# Reading an antibody interface on a Bacillus DUF2750 protein

The surface covered on this target, a DUF2750 domain-containing protein from an unclassified Bacillus, combines a helix with neighbouring strands and loops. It mixes aromatic and aliphatic side chains with serines and aspartates. The binder is an antibody Fv, numbered sequentially along each chain. All structures and binding effects here are computed rather than measured, and may be mistaken.

Target sequence: MNKKENEAIINQEPHIRYEYFVKKVCECEEVWILFKDSSAAIVDADGNTRFPFFPEKESAETFAVGSEFRAESIDMDNFINGWLKQMKIDGIKPSIFPNGKNMTIVEVDVLLRDLKKELESN

Starting antibody: VH: EVQLQESGPGLVQPSQSLSITCTVSGFILALLDIHWVRQSPGKGLEWLGVIWSNENTDYNAAFISRLSISKDNSKSQVFFKMNSLQTNDTAIYFCVRAQFLLGRLPYWGQGTLVTVSA VL: DVLMTQTPLSLPVSLGDQASISCRSSQTVVDSDGNNFLEWYLQKPGQSPKLLIYKGKYRASGVPDRFSGSGSGTDFTLKISRVEAADLGVYYCFQSLKIPYTFGGGTKLEIK

Backbone model:
Amino acid sequence: MNKKENEAIINQEPHIRYEYFVKKVCECEEVWILFKDSSAAIVDADGNTRFPFFPEKESAETFAVGSEFRAESIDMDNFINGWLKQMKIDGIKPSIFPNGKNMTIVEVDVLLRDLKKELESN
Amino acid sequence: EVQLQESGPGLVQPSQSLSITCTVSGFILALLDIHWVRQSPGKGLEWLGVIWSNENTDYNAAFISRLSISKDNSKSQVFFKMNSLQTNDTAIYFCVRAQFLLGRLPYWGQGTLVTVSA
Amino acid sequence: DVLMTQTPLSLPVSLGDQASISCRSSQTVVDSDGNNFLEWYLQKPGQSPKLLIYKGKYRASGVPDRFSGSGSGTDFTLKISRVEAADLGVYYCFQSLKIPYTFGGGTKLEIK
Repeated sequence: MNKKENEAIINQEPHIRYEYFVKKVCECEEVWILFKDSSAAIVDADGNTRFPFFPEKESAETFAVGSEFRAESIDMDNFINGWLKQMKIDGIKPSIFPNGKNMTIVEVDVLLRDLKKELESN
Repeated sequence: EVQLQESGPGLVQPSQSLSITCTVSGFILALLDIHWVRQSPGKGLEWLGVIWSNENTDYNAAFISRLSISKDNSKSQVFFKMNSLQTNDTAIYFCVRAQFLLGRLPYWGQGTLVTVSA
Repeated sequence: DVLMTQTPLSLPVSLGDQASISCRSSQTVVDSDGNNFLEWYLQKPGQSPKLLIYKGKYRASGVPDRFSGSGSGTDFTLKISRVEAADLGVYYCFQSLKIPYTFGGGTKLEIK
């Protein structure tokens, strides 16, 4: 993946970025998050806690520009069997590939279904 | 269902050590932070310390010289040890699971009463 | 340490009354990014504390809308618009910005 492809995808519509995320994380077998001593959360007007996930380090770093957050990766097994499972237990929804303007907020079970379908088609 | 259960000695003599085991279920302990809180008539609720998901710890400075917290992820157990108990350490001791990646404390054990008496 | 001071210590009410509980911290419990680390807990008799309010104003899951939190920086208020029997117990404010994390001394909500 090169920087020009990543910059172009960041400007796409949320549903296109969601499809790209699913494909890319399954291809690379890793997911990128933003972290500091406390969690990165996108709080909307209703107060729901949402954790952002990115397909690539560069996408995460672009979103975190000017902040104290750092990009870290999670391998795909830990993402599916650890993080997503635990987020479902705690009622925390994934925010997929935010770009500062919008994002896809998805139920954990929907994301798990889409990831498993992509993994099977490879 | 998220569950935490403290198991402790009940009665401890002054100057002795306290060991409490928190047995957990319904979540992946390796990913979660576990806090310890006690409640006593004289001091109300006191935060004692935390074991983070990566097994690093932070302790309330008032207890740091005599407190240690550890865990065994494979057994789903968290261990609390406090040395040199005195009568004012009589309290209900709770293990508390934080919400995943957050500092909120929605999941409390029932607590175990520890009485320090000669 | 961040000192959390609650007032009043005891709050006698009649059922149906509005109740208001104050919490003041000796230092801000809001971080440099504007995140609020003030929480409210209710402990009913014989039970463990239960989370009511987080980030100073958001209700935890299952908490009725008669509970509301407000405030800023170092001054916070919990209001109960119509007290019910199930609301009786001890209310604690709590900060989780700075270690050691600290609770207020508690406010006992009880029947007149």

Each mutant is made from, and compared with, the incumbent, the best design so far.

## The helix-facing loops and the light-chain flank

Problem: What do the heavy-chain replacements G26W and F27Y do in CDR-H1?

Solution: Predicted affinity decreases sharply. Both original residues graze target I89, and heavy-chain F27 also brushes target Q86; the mutant has no reliable pose. Such light contacts hardly explain the loss, so the loop's shape may be disturbed.

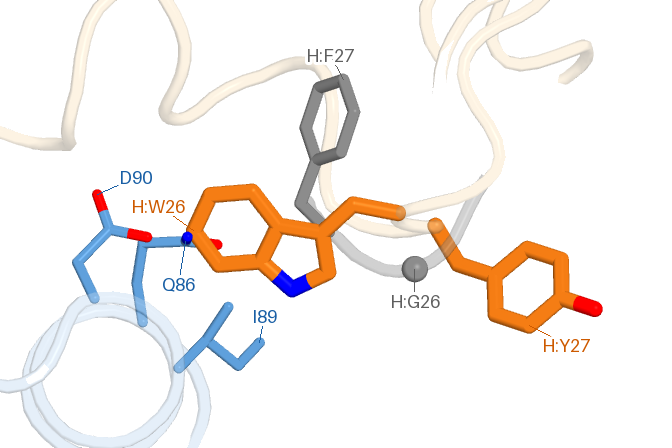
Heavy-chain G26W and F27Y, with old side chains in gray, new ones in orange, and target Q86, I89 and D90 in blue. Throughout, dashed lines are the polar contacts of just the one model drawn; a bond that most other predictions lack is treated as absent in the text.

Problem: How does heavy-chain L101W in CDR-H3 fare alongside light-chain Y58K in CDR-L2?

Solution: There is a large decrease in predicted affinity. The leucine lies against target F51 and W83 and hydrogen-bonds through its backbone to target S39, while the tyrosine covers target V43 and G47. The mutant cannot be placed confidently. Tryptophan may crowd the site, or lysine may poorly replace a flat ring.

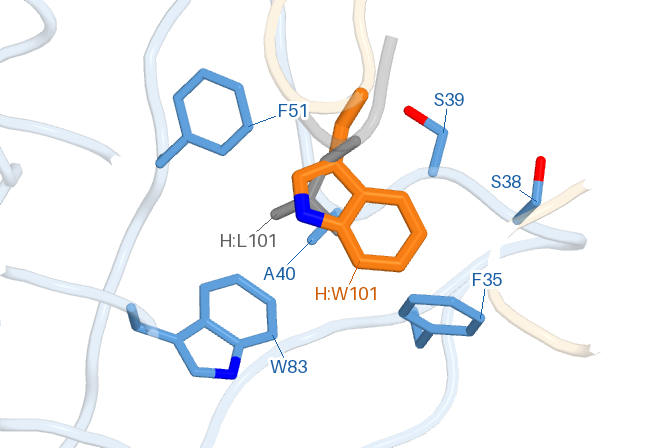
Heavy-chain L101W with target S39, F51 and W83.

Problem: What follows from heavy-chain R97Y and Y107S, at the two ends of CDR-H3?

Solution: Predicted affinity decreases steeply, leaving the binding mode uncertain. The original arginine forms a salt bridge with target D90, whereas the original tyrosine only skims target I89 and D90. Losing the charge pair is a plausible cause, though neither replacement is isolated.

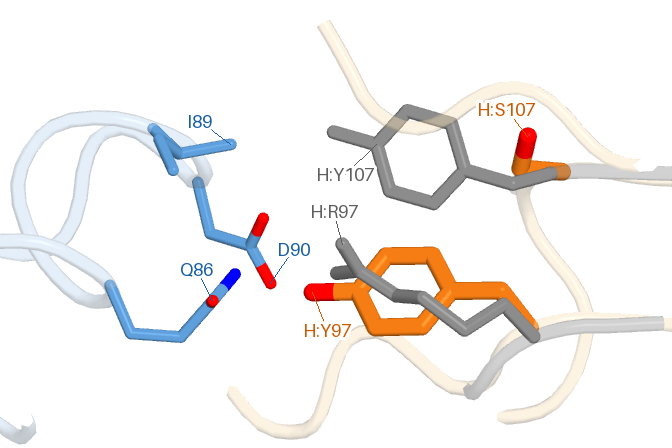
Heavy-chain R97Y and Y107S with target Q86, I89 and D90.

Problem: What if heavy-chain Y107K is paired with light-chain Y58T?

Solution: This mutant greatly decreases predicted affinity and has no dependable pose. The heavy-chain tyrosine scarcely meets target I89 and D90, but the light-chain ring rests on target V43 and G47. Threonine may be too short to cover that patch.

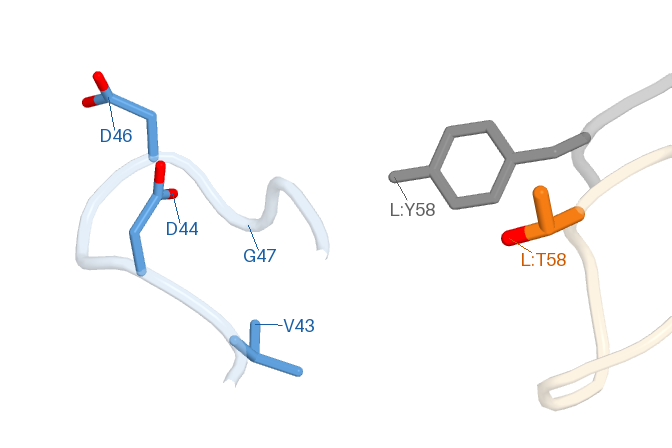
Light-chain Y58T with target V43, D44, D46 and G47.

Problem: How does CDR-H3 respond to heavy-chain A98T and F100L?

Solution: Predicted affinity decreases markedly. The alanine has no steady target contact, but the phenylalanine nestles against target W83, Q86, M87 and D90, with a backbone hydrogen bond to the last. The new contacts are unresolved. Leucine may fill this site less well, or branched threonine may distort the loop's base.

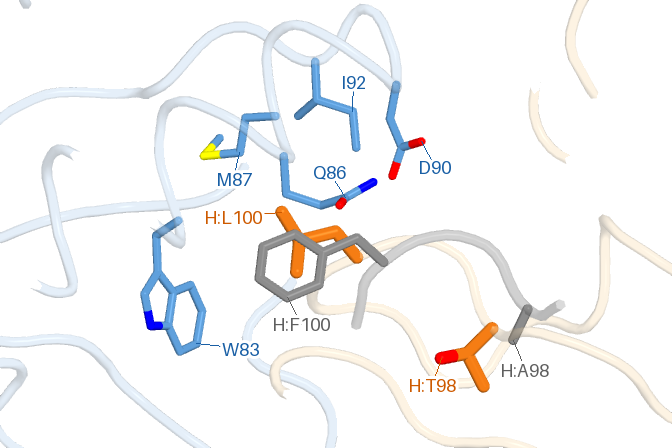
Heavy-chain A98T and F100L with target W83, Q86, M87 and D90.

## CDR-H1 and the tip of CDR-H3

Problem: What does heavy-chain L31Y do alone in CDR-H1?

Solution: Predicted affinity increases, and this mutant becomes the incumbent. Leucine touches target G82; tyrosine also reaches target Q86 and N78, hydrogen-bonding to the latter. That longer, polar-tipped reach probably helps in this pose. Elsewhere, heavy-chain F100 gains target F51, while heavy-chain I28 loses its backbone hydrogen bond to target Q86.

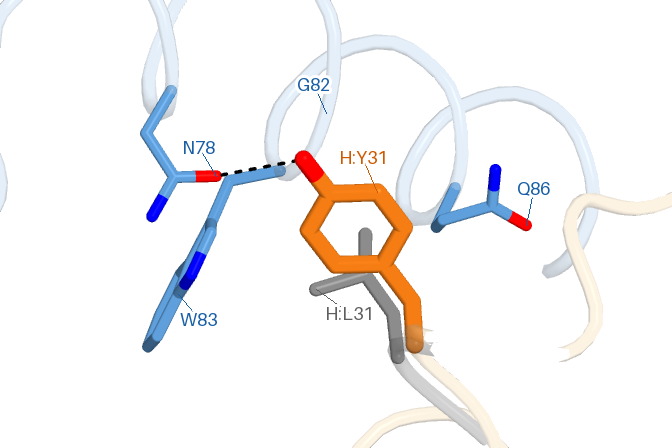
Heavy-chain L31Y with target N78, G82, W83 and Q86.

Problem: What comes of heavy-chain L101G together with light-chain N35D in CDR-L1?

Solution: An increase in predicted affinity carries both replacements into the incumbent. The leucine's packing against target F35, A40, F51 and W83 disappears, and the backbone hydrogen bond moves from target A40 to A41. The asparagine grazes target K36 and F69, while aspartate makes no lasting contact.

The pose shifts: heavy-chain D33 now hydrogen-bonds to target S38, and heavy-chain I28 regains target Q86. Glycine may let the loop settle differently, but its share of the gain is unknown.

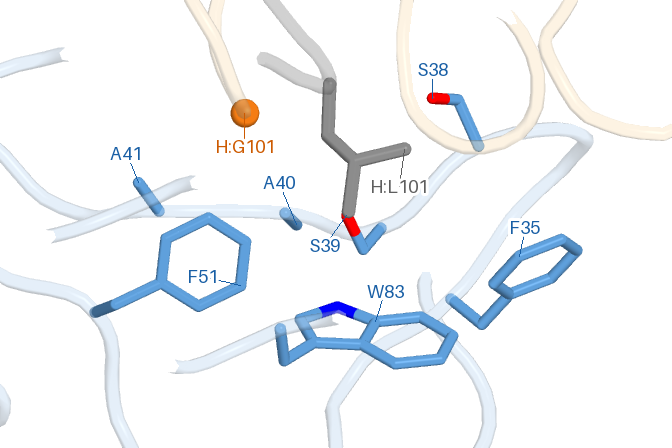
Heavy-chain L101G with target F35, A40, A41, F51 and W83.

Problem: Where do heavy-chain F27G and Y31W, both in CDR-H1, take the design?

Solution: Predicted affinity decreases substantially, and no trustworthy pose emerges. The phenylalanine only brushes target Q86, while the tyrosine now lies on target G82 and W83. Glycine may remove the loop's internal support, or tryptophan may fit poorly against the helix.

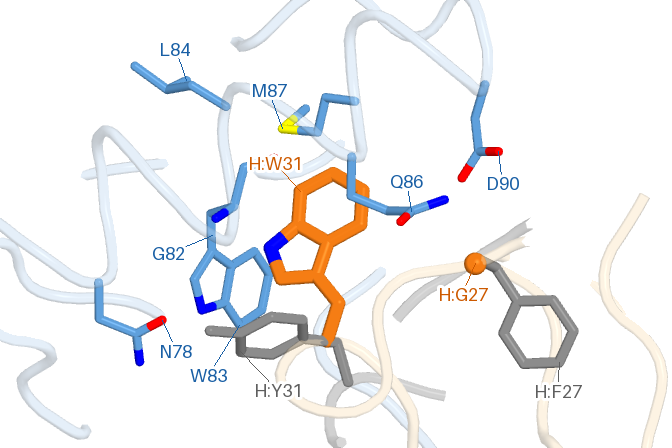
Heavy-chain F27G and Y31W with target G82, W83 and Q86.

Problem: What about the adjacent heavy-chain replacements L32H and D33L?

Solution: They bring a steep decrease in predicted affinity, with no reliable placement. Heavy-chain L32 leans on target Q86, and heavy-chain D33 hydrogen-bonds to target S38. Histidine makes the first site more polar, and a leucine side chain cannot hydrogen-bond at the second; either could matter.

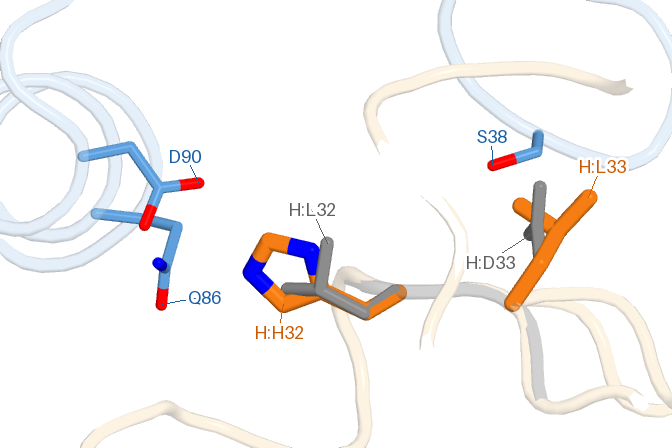
Heavy-chain L32H and D33L with target S38, Q86 and D90.

## CDR-H3 and CDR-H2

Problem: What is the effect of heavy-chain R97N by itself?

Solution: Predicted affinity decreases sharply, and the pose becomes uncertain. Short, neutral asparagine cannot reproduce arginine's salt bridge to target D90. This single replacement supports the inference, also consistent with the earlier tyrosine, that the charge pair matters.

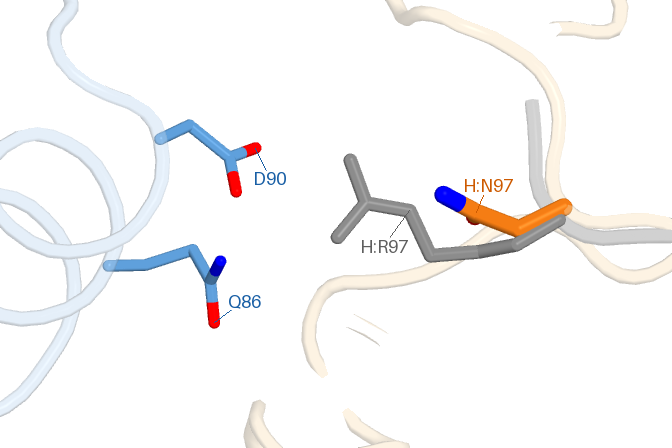
Heavy-chain R97N with target Q86 and D90.

Problem: How does heavy-chain G101D play out at the CDR-H3 tip?

Solution: The decrease in predicted affinity is large. Glycine pairs backbone to backbone with target A41; aspartate yields no convincing pose. A charged side chain may be costly to bury here, or the turn may need glycine's flexibility.

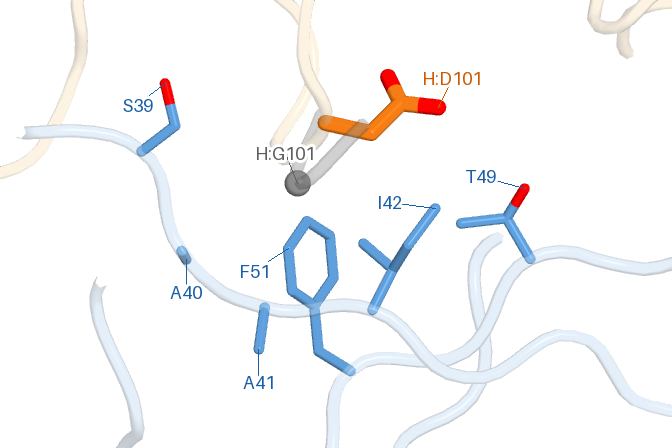
Heavy-chain G101D with target A40, A41, I42 and F51.

Problem: What happens when heavy-chain N54D in CDR-H2 joins heavy-chain F100Y?

Solution: Predicted affinity decreases greatly, and the new contacts cannot be assigned. The asparagine touches target F35 and hydrogen-bonds to target D37, which could repel an aspartate. The phenylalanine sits among target F51, W83, Q86, M87 and I92, a mostly hydrophobic site that may resist a hydroxyl.

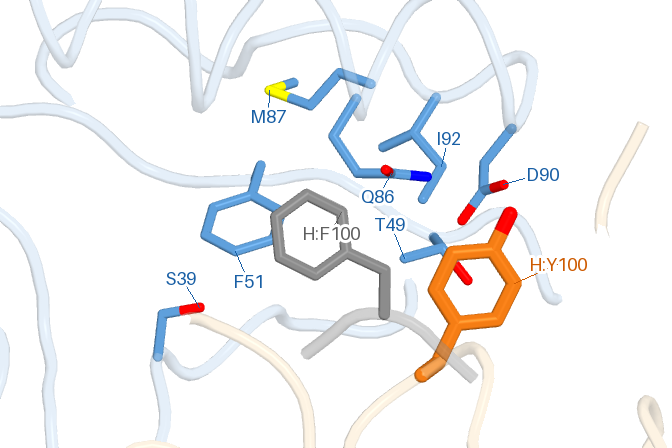
Heavy-chain F100Y with target F51, Q86, M87 and I92.

## CDR-H1 between helix and loop

Problem: What results from heavy-chain A30S with Y31L, which restores the starting leucine?

Solution: Predicted affinity increases greatly, making this the incumbent. Neither alanine nor serine steadily contacts the target, and leucine covers target G82 and W83 as tyrosine does, so local contacts do not explain the gain. Farther away, heavy-chain S53 gains a backbone hydrogen bond to target S38, heavy-chain L102 meets target I42, and light-chain Y54 settles against target G47.

Tyrosine's earlier advantage may have lapsed when the pose shifted, or serine may be responsible; this pair cannot tell us.

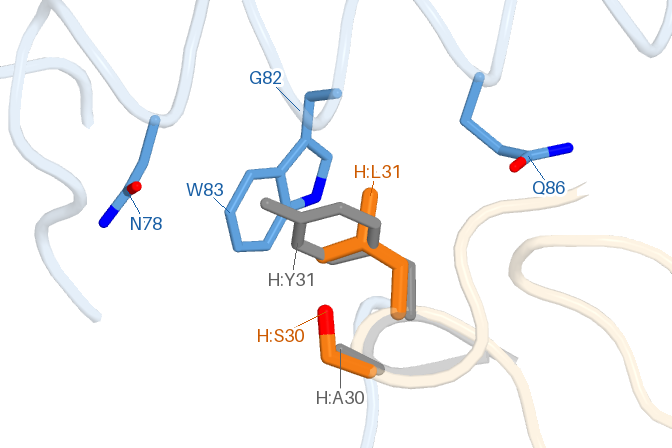
Heavy-chain A30S and Y31L with target N78, G82, W83 and Q86.

Problem: What does heavy-chain D33Y do on its own?

Solution: It strongly decreases predicted affinity. Aspartate hydrogen-bonds to target S38, whereas the tyrosine mutant has no dependable pose. Together with the earlier leucine, this suggests a need for a compact hydrogen-bond acceptor.

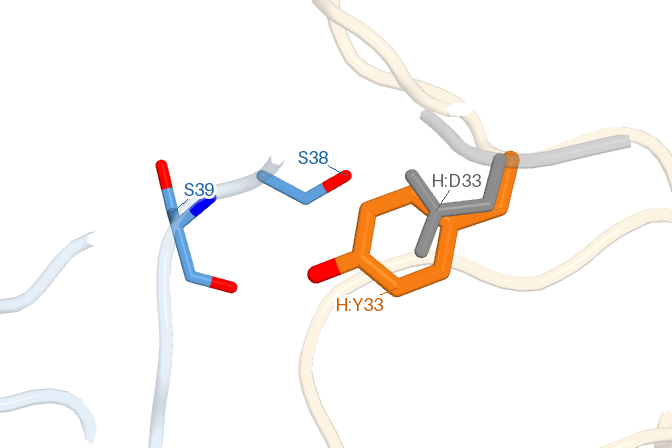
Heavy-chain D33Y with target S38 and S39.

Problem: How does heavy-chain G26W behave when paired with heavy-chain I28Y?

Solution: Predicted affinity decreases by a wide margin, with no credible placement. The glycine skims target I89, while the isoleucine rests on target G82 and K85, its backbone bonded to target Q86. Both mutants with this tryptophan fare poorly, which suggests a cost to replacing glycine without isolating it.

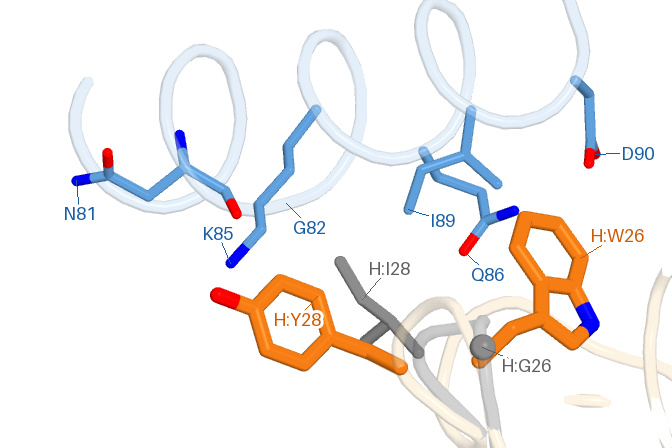
Heavy-chain G26W and I28Y with target G82, K85, Q86 and I89.

## The whole interface

The best design carries heavy-chain A30S and L101G plus light-chain N35D. Its predicted affinity is far above that of the start, and its interface is confidently modelled.

Final antibody: VH: EVQLQESGPGLVQPSQSLSITCTVSGFILSLLDIHWVRQSPGKGLEWLGVIWSNENTDYNAAFISRLSISKDNSKSQVFFKMNSLQTNDTAIYFCVRAQFGLGRLPYWGQGTLVTVSA VL: DVLMTQTPLSLPVSLGDQASISCRSSQTVVDSDGDNFLEWYLQKPGQSPKLLIYKGKYRASGVPDRFSGSGSGTDFTLKISRVEAADLGVYYCFQSLKIPYTFGGGTKLEIK

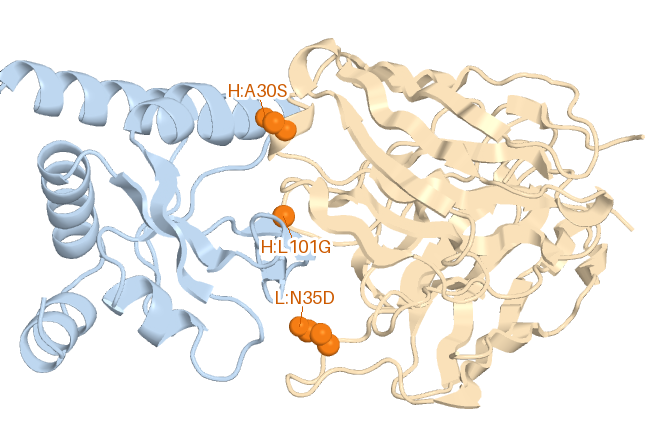
The final complex, with the target in pale blue, the binder in pale orange and side chains that differ from the start as orange spheres.

Along the target helix, the predictions favor a positive heavy-chain R97 opposite target D90 and a nonpolar ring, heavy-chain F100, among target F51, W83, M87 and I92. Aliphatic heavy-chain I28, L31 and L32 cover the adjoining helix surface.

Along the strands and loops, they favor heavy-chain G101 for backbone pairing with target A41, and hydrophobic heavy-chain L102 beside target I42 and V43. Small polar heavy-chain D33, S53, N54 and N56 supply hydrogen bonds around target D37 and S38, while light-chain Y54 and Y58 lay their rings against target G47.

The clearest predicted penalties, from single replacements, come from removing the charge of heavy-chain R97, putting aspartate in place of heavy-chain G101, and swapping heavy-chain D33 for a bulky ring. Paired replacements argue more tentatively against enlarging heavy-chain G26, altering heavy-chain F100 or light-chain Y58, and adding negative charge beside target D37.